# Minibinder mutants against a DUF721 domain-containing protein

The target is a DUF721 domain-containing protein from Rhodobacterales.

Target sequence: MPVSGTLWHVRREGARLTLARHLPARFDIAAETILPHAARERVAQQVRQDIWRALARQRGFSPVVEVTAGADGLAVRAGGRVATARFDRSGLEARIAEVLEAPANRRRWVRMAGGVRG

Starting binder: QDEELSPKTVKSIRSFLERYANRLGMKIPKKFTKRVVRNQIKEIKKLMKKYKNNPIKKTIARILYKKLKRALQ

This is the structural model for those sequences.
Amino acid sequence: MPVSGTLWHVRREGARLTLARHLPARFDIAAETILPHAARERVAQQVRQDIWRALARQRGFSPVVEVTAGADGLAVRAGGRVATARFDRSGLEARIAEVLEAPANRRRWVRMAGGVRG
Amino acid sequence: QDEELSPKTVKSIRSFLERYANRLGMKIPKKFTKRVVRNQIKEIKKLMKKYKNNPIKKTIARILYKKLKRALQ
């Protein structure tokens, strides 16, 4: 339950929302997906939780989630910083992609974000 | 000569294209050889430029590009 006392940085730049634990918001590792329309910040929070849990064992990992609204959905980029000299970039990105592609995760994220909202 | 990619790799690319090819304006090839994949990479590079200001299509194109590049490694 670390989330209740943890500060997260949120930045809104037009259609783009960026959620990061630490600044600067940087992607040393990333994977991307597309979701149906839903509340951007709620999607970012849901994705962040699952990415953070999935990469909990990676030393120096600091999550970043970027959600950009488009005409027919949301573009989601998830991953973050890895502040270590060595890390398995391709393996970590594959793990992030697995989280983003899991149907159960995708259904939950959209449902918990309330579907399409203005 | 048969240069078709592994069944696992083909399934990953084909499944993605079945979902998104219409949005990208791409056709789904019947076979996925290294030659076909190289041609698709050329096409997707053009689409990433075309969709520079469309964040959804740009993202779809970028995901496919990564899949195609990985398939040639």
């Amino acid at each position: 339950m670390p989330v209740s006392g943890t500060l997260w940085h949120v930045r809104r730049e037009g259609a783009r929302l960026t959620l990061a634990r630490h600044l600067p918001a940087r992607f040393d590792i990333a994977a991307e997906t597309i979701l149906p329309h839903a509340a951007r910040e709620r999607v970012a929070q849901q994705v962040r939780q699952d990415i953070w849990r999935a990469l909990a064992r990676q030393r120096g990992f600091s999550p970043v989630v970027e959600v950009t609204a488009g005409a027919d959905g949301l573009a989601v980029r998830a991953g973050g910083r890895v502040a270590t000299a060595r890390f398995d970039r391709s393996g970590l990105e594959a793990r992030i992609a697995e989280v983003l592609e899991a149907p159960a995760n995708r259904r939950r994220w959209v449902r918990m974000a309330g579907g399409v909202r203005g | 000569q048969d240069e078709e990619l592994s069944p696992k790799t083909v399934k990953s690319i084909r499944s993605f294209l079945e979902r998104y090819a219409n949005r990208l304006g791409m056709k789904i090839p019947k076979k996925f050889t290294k030659r076909v994949v190289r041609n698709q990479i050329k096409e997707i590079k053009k689409l990433m430029k075309k969709y520079k200001n469309n964040p959804i299509k740009k993202t779809i194109a970028r995901i496919l590009y990564k899949k195609l590049k990985r398939a040639l490694q």

All structures and binding effects described here are computed estimates that await experimental confirmation.

## Arg19→Asn

The Arg19→Asn mutant has higher predicted affinity than the starting binder and becomes the working design. Neither side chain at this position in binder helix 1 makes a steady target contact. Nearby binder Phe16, however, now packs against target Glu101, so the benefit may be indirect.

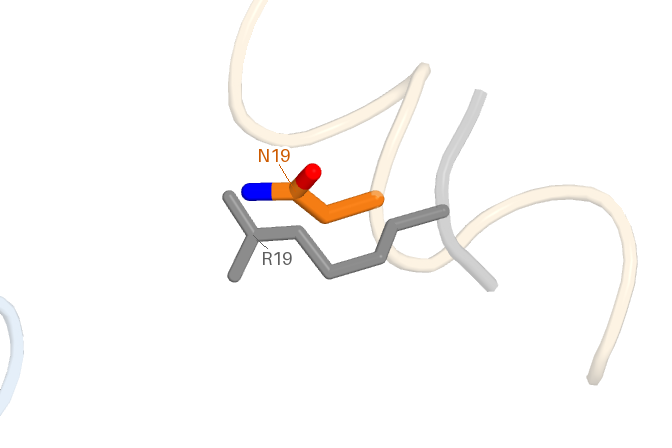
Arg19→Asn, with the old side chain gray and the new one orange; target residues, blue in close-ups, are too distant to appear here. The close-ups each come from a single predicted structure, whose polar contacts are dashed; a bond that most other predictions lack is treated as absent in the text.

## Arg23→Gln and Ile63→Val

Arg23→Gln with Ile63→Val is a predicted loss for binding and is not kept. In binder helix 1, neutral Gln23 cannot replace the arginine's salt bridge to target Asp72. In helix 3, the shorter Val63 still reaches target Glu32 but no longer Thr33. Binder Phe16 also leaves target Glu101. Either mutation could be responsible.

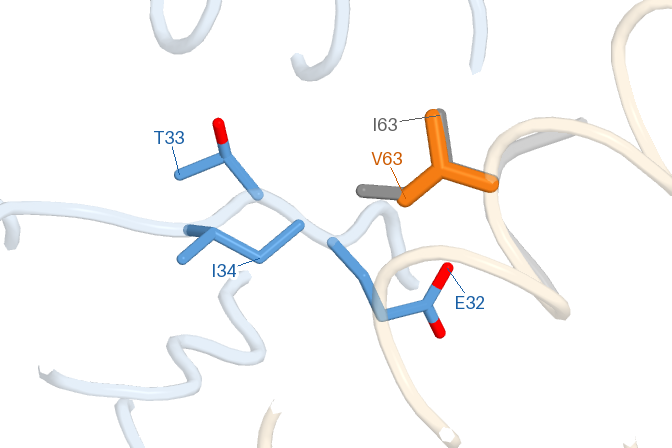
Ile63→Val beside target Glu32, Thr33 and Ile34.

## Phe16→Ala, Ile56→Asp and Arg62→Ile

Consider Phe16→Ala, Ile56→Asp and Arg62→Ile, which together greatly worsen predicted binding and are discarded. No reliable complex emerges. In the working design, binder Phe16 and Arg62 rest against target Glu101 and Glu32, respectively, while Ile56 in helix 3 nestles among target Ile34, Gly70, Gly73, Leu74 and Ala75. A charge in that nonpolar patch is plausibly costly, though its effect is not isolated.

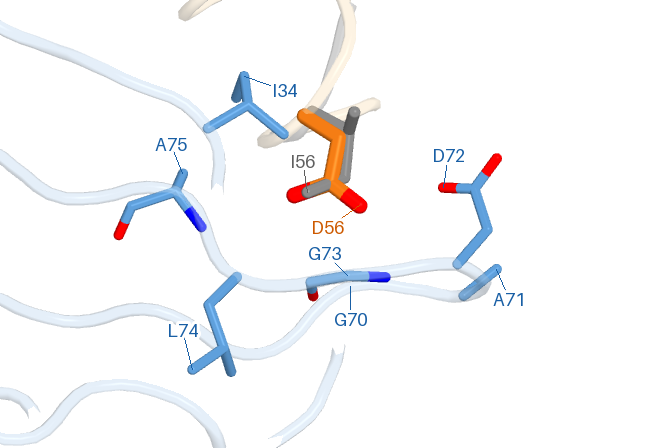
Ile56→Asp overlaid on the earlier pose, near target Ile34 and Gly70 through Ala75.

## Arg62→Asn and Arg70→Ile

With Arg62→Asn and Arg70→Ile, predicted binding moves little either way, and the working design stands. Binder Asn62 only grazes target Glu32, and Ile70 gives up the arginine's faint contact with target Ser90 and Ala94. Binder Lys66 switches its salt bridge from target Glu32 to Glu93, and binder Tyr20 gains a hydrogen bond to target Glu101. These gains may offset the losses.

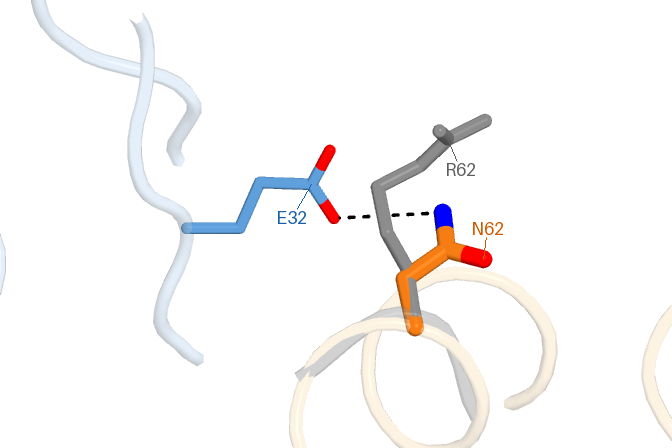
Arg62→Asn beside target Glu32.

## Tyr20→Gln and Thr59→Gln

The verdict on Tyr20→Gln with Thr59→Gln is sharply reduced predicted binding, and neither is retained. The mutant cannot be placed confidently on the target. Binder Tyr20 only brushes target Thr33, Ile34 and Arg106, whereas binder Thr59 packs against target Glu32, Ile34 and Ala75. A longer side chain may not fit that second site.

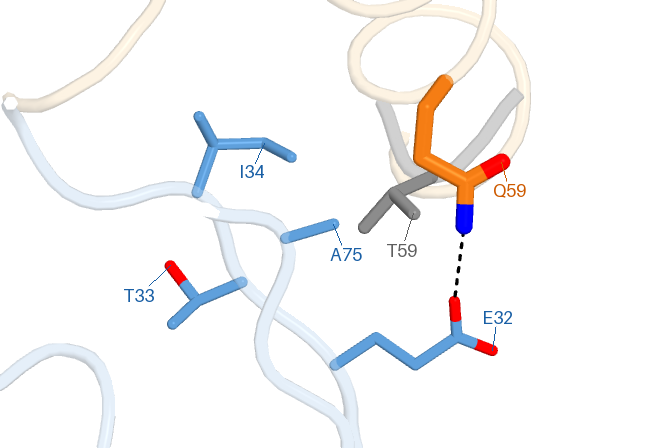
Thr59→Gln with target Glu32, Thr33, Ile34 and Ala75.

## Ile56→Gln and Lys66→Arg

The mutant carrying Ile56→Gln and Lys66→Arg has far lower predicted affinity and is set aside. Its binding position is uncertain. Binder Lys66 had formed a salt bridge with target Glu32 and a hydrogen bond to the target Ala30 backbone. Arginine preserves that charge, so the polar glutamine replacing the well-packed Ile56 seems the likelier cause.

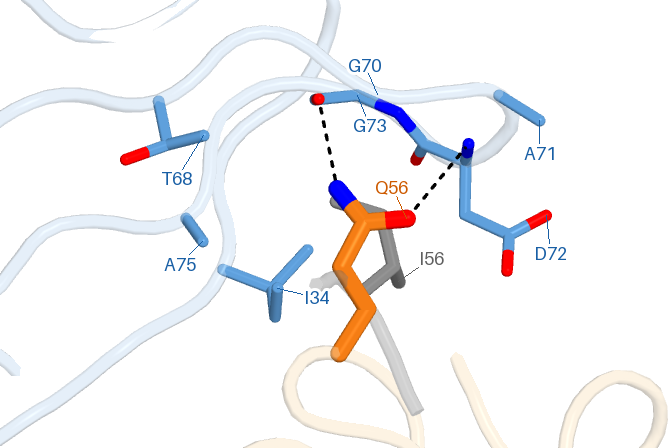
Ile56→Gln near target Ile34, Gly70, Gly73 and Ala75.

## Arg23→Ile

Arg23→Ile is a loss for modelled binding, so the arginine stays. Isoleucine forfeits the salt bridge to target Asp72 and finds no steady contact, and binder Phe16 again leaves target Glu101. As with glutamine, the likely explanation is that helix 1 loses a long, charged tether to the target's acidic loop residue.

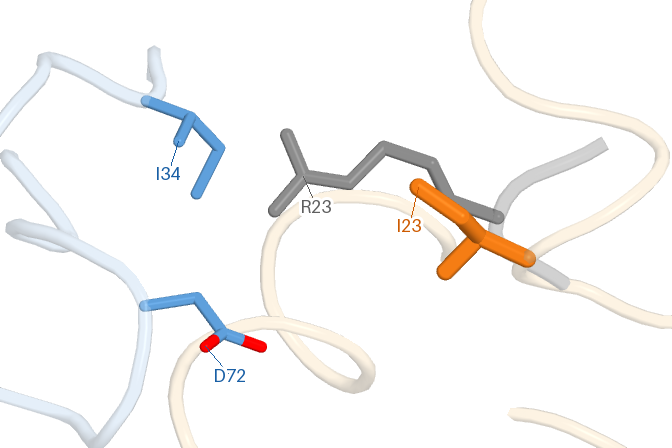
Arg23→Ile with target Ile34 and Asp72.

## Tyr20→Ile, Arg23→Trp and Arg70→Gly

Consider Tyr20→Ile, Arg23→Trp and Arg70→Gly, a combination predicted to weaken binding severely and not carried forward. No dependable pose is found. Binder Tyr20 and Arg70 had made only light contacts, but tryptophan cannot reproduce the Arg23 salt bridge to target Asp72. Glycine may also destabilize helix 3.

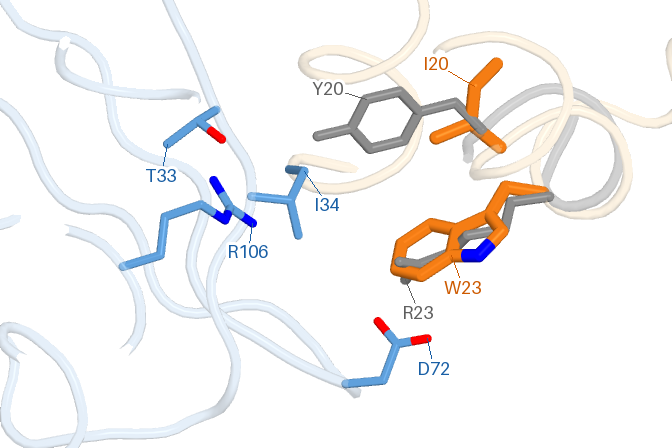
Arg23→Trp and Tyr20→Ile overlaid on the earlier pose, with target Thr33, Ile34, Asp72 and Arg106.

## Ile60→Ala, Arg62→Trp and Ile63→Gly

With Ile60→Ala, Arg62→Trp and Ile63→Gly, predicted binding falls steeply, and the working design is unchanged. The complex is too uncertain to interpret. The original binder residues cover a target strand, with Ile60 on Ile34, Arg62 on Glu32, and Ile63 on Glu32 and Thr33. Truncating both isoleucines probably strips away much of this packing.

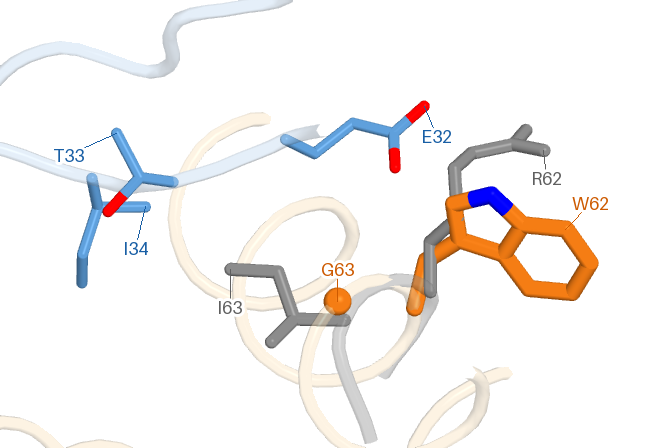
Ile63→Gly and Arg62→Trp facing target Glu32, Thr33 and Ile34.

## Arg23→Leu, Ile56→Leu and Arg62→Lys

The verdict on Arg23→Leu, Ile56→Leu and Arg62→Lys is much weaker predicted binding, and all are dropped. Again the binder has no clear placement. Leu23 cannot pair with target Asp72, while Lys62 keeps a positive charge for target Glu32. Leu56 remains nonpolar, so if it contributes, the target patch around Ile34 may be sensitive to shape as well as polarity.

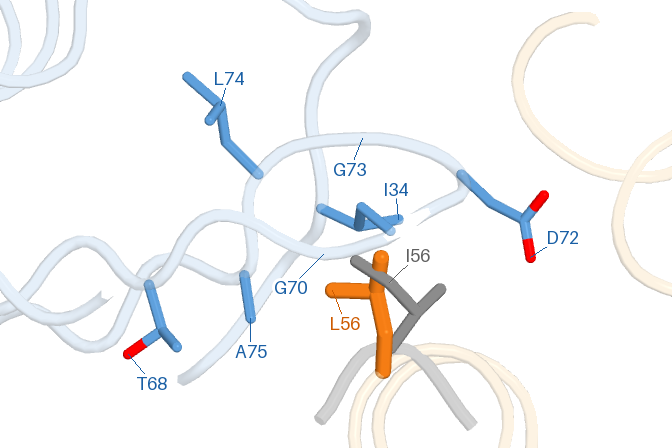
Ile56→Leu near target Ile34, Gly70, Gly73, Leu74 and Ala75.

## Phe16→Ala and Tyr20→His

The mutant with Phe16→Ala and Tyr20→His has higher predicted affinity and becomes the working design. Binder Ala16 retains little contact with target Glu101, but His20 hydrogen-bonds to target Thr33 and Glu101 and packs on Ile34. The smaller side chains may let helix 1 settle differently.

The pose shifts, and binder Ser12 now hydrogen-bonds to target Glu98, Ser15 meets target Pro103, and Asn19 bonds to the target Glu101 backbone. In exchange, binder Arg23 loses its salt bridge, and Pro55 and Ile56 leave target Thr68 and Ile34, respectively.

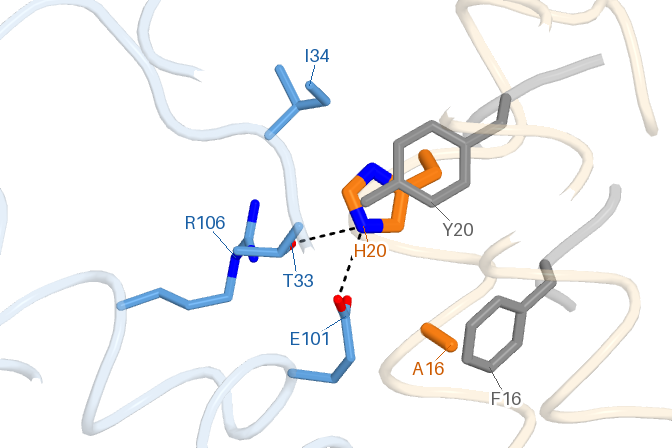
Tyr20→His and Phe16→Ala with target Thr33, Ile34, Glu101 and Arg106.

## Leu24→Val, Arg62→Asn and Lys67→Ala

Leu24→Val, Arg62→Asn and Lys67→Ala are jointly a predicted gain for binding and are carried forward. Binder residue 24 has no steady target contact before or after. Asn62 replaces a salt bridge to target Glu32 with a hydrogen bond, and Ala67 gives up one to target Glu98. Binder Arg23 regains its salt bridge to target Asp72, while Ser12 and Ser15 release target Glu98 and Pro103. These exchanges do not clearly explain the gain.

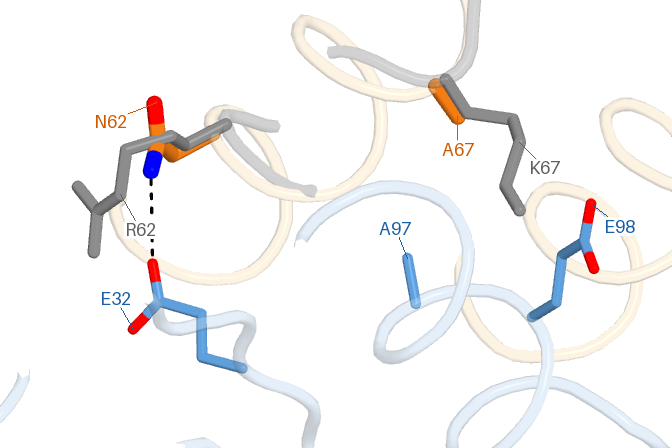
Arg62→Asn and Lys67→Ala with target Glu32, Ala97 and Glu98.

## Ala16→Glu and Ile60→Met

Consider Ala16→Glu with Ile60→Met, which greatly worsens modelled binding and is not adopted. Binder Met60 packs more fully than isoleucine on target Ile34, and in a shifted pose binder Pro55 and Ile56 recover earlier contacts. However, Glu16 loses alanine's light touch on target Glu101, and binder Asn19 detaches from target Glu101 and Arg106. Repulsion between the glutamates could be displacing helix 1.

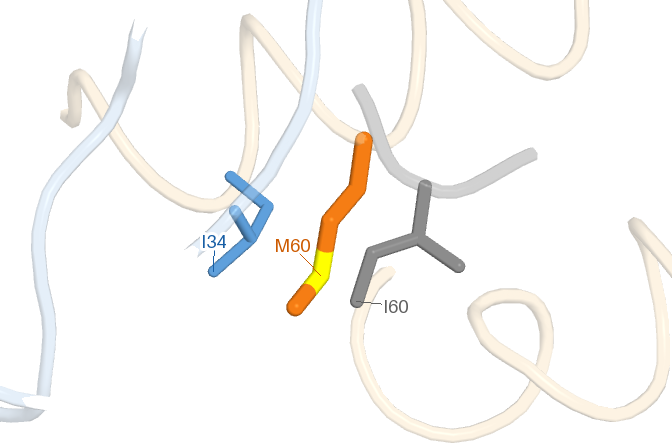
Ile60→Met beside target Ile34.

## Ser15→Arg and Asn19→Arg

With Ser15→Arg and Asn19→Arg, predicted binding drops sharply, so the working design remains. Binder Arg15 loses the serine's packing on target Glu101. Arg19 only skims that residue, whereas asparagine had hydrogen-bonded to its backbone and side chain and to target Arg106. The pose shifts, restoring packing by binder Pro55 and Ile56 but breaking the His20 contacts. Arginine at 19 may be too long, or repelled by target Arg106.

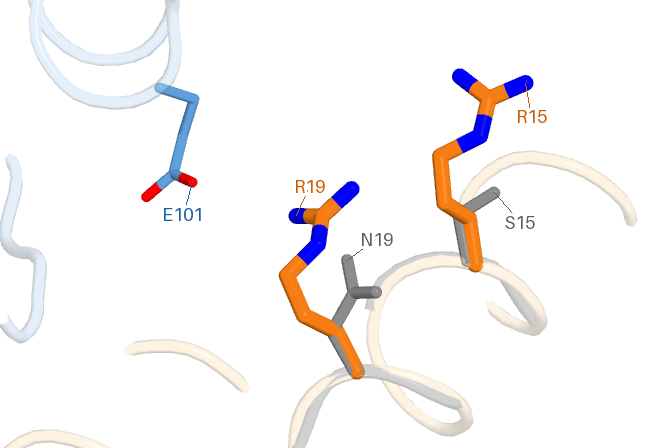
Asn19→Arg and Ser15→Arg near target Glu101, with the old binder overlaid on the new pose.

## Ser15→Arg and Ile63→Leu

The verdict on Ser15→Arg with Ile63→Leu is improved predicted binding, and this mutant becomes the working design. Binder Arg15 packs on target Ala102 and Pro103, in place of serine's contact with Glu101. Leu63 still covers target Glu32 and Thr33, and binder Ile56 and Ile60 now pack on target Ile34. The added packing apparently outweighs losing the binder's Arg23 salt bridge and Asn62 hydrogen bond. That Arg15 is accommodated here implicates Asn19→Arg in the preceding decline.

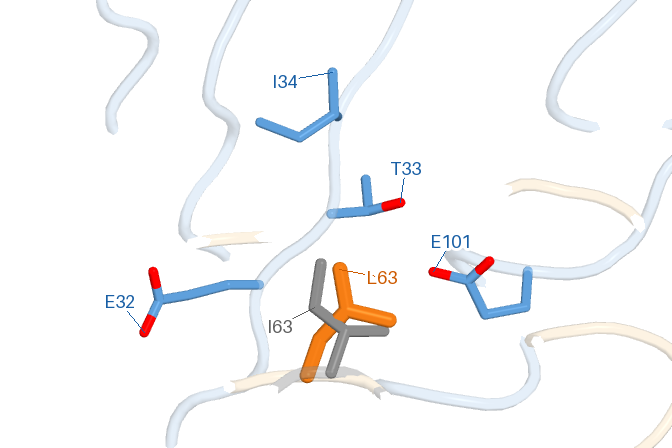
Ile63→Leu with target Glu32, Thr33, Ile34 and Glu101.

## His20→Tyr and Thr59→Met

The mutant with His20→Tyr and Thr59→Met has far lower predicted affinity and is discarded. No trustworthy pose results. Tyrosine may be too large to reproduce binder His20's hydrogen bonds to target Thr33 and Glu101, and methionine may crowd target Glu32 and Ile34, where Thr59 sits.

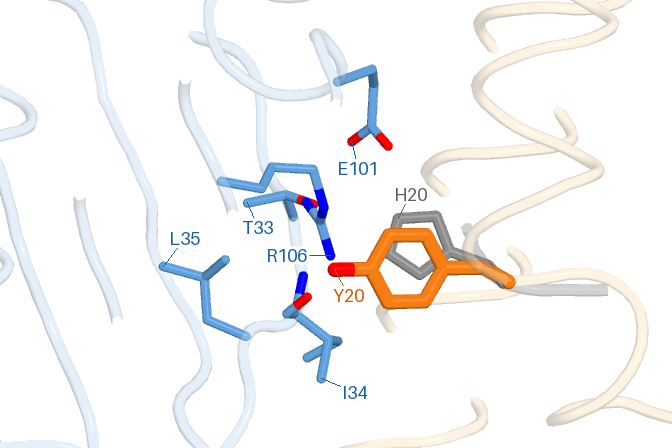
His20→Tyr overlaid on the earlier pose, near target Thr33, Ile34, Glu101 and Arg106.

## Thr59→His and Arg70→Trp

Thr59→His with Arg70→Trp is a large predicted loss for binding and is not kept. Both positions retain their partners, target Glu32 and Ile34 for residue 59 and target Ala94 for residue 70. Yet binder Arg23 loses a hydrogen bond to the target Asp72 backbone, and binder Ile56 leaves target Ile34. The bulky rings may disturb the fit, although the contacts only partly explain so large a drop.

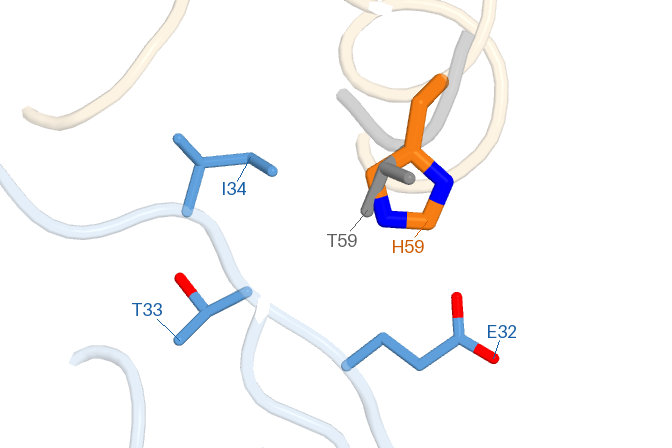
Thr59→His with target Glu32, Thr33 and Ile34.

## Final design and target preferences

The best design overall carries Ser15→Arg, Phe16→Ala, Arg19→Asn, Tyr20→His, Leu24→Val, Arg62→Asn, Ile63→Leu and Lys67→Ala. It is predicted to bind far better than the starting binder, with a confidently modelled interface.

Final binder: QDEELSPKTVKSIRRALENHANRVGMKIPKKFTKRVVRNQIKEIKKLMKKYKNNPIKKTIANLLYKALKRALQ

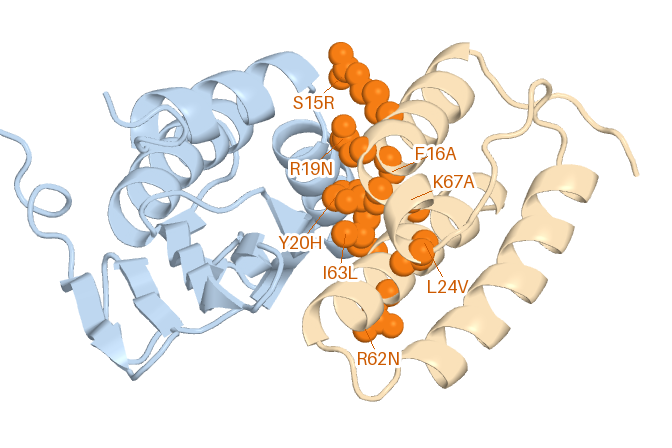
The final complex, with the target pale blue, the binder pale orange and the mutated side chains as orange spheres.

On binder helix 1, the predictions favor compact hydrogen-bonding residues: Asn19 against target Glu101 and Arg106, and His20 linking target Thr33 and Glu101. These are flanked by a small Ala16, Arg15 lying on target Ala102 and Pro103, and Arg23 reaching the backbone of target Asp72.

On helix 3, they favor aliphatic side chains at 56, 60 and 63 and a small threonine at 59, together covering target Glu32 through Ile34. Binder Arg70 adds packing on target Ala94, while salt bridges from positions 62 and 67 appear dispensable.

The predictions argue against replacing Arg23 or restoring arginine at 19. Less certainly, because these changes occur only in combinations, they also disfavor an acid at 16, replacement of Ile56, enlargement of Thr59 and truncation at 60 or 63.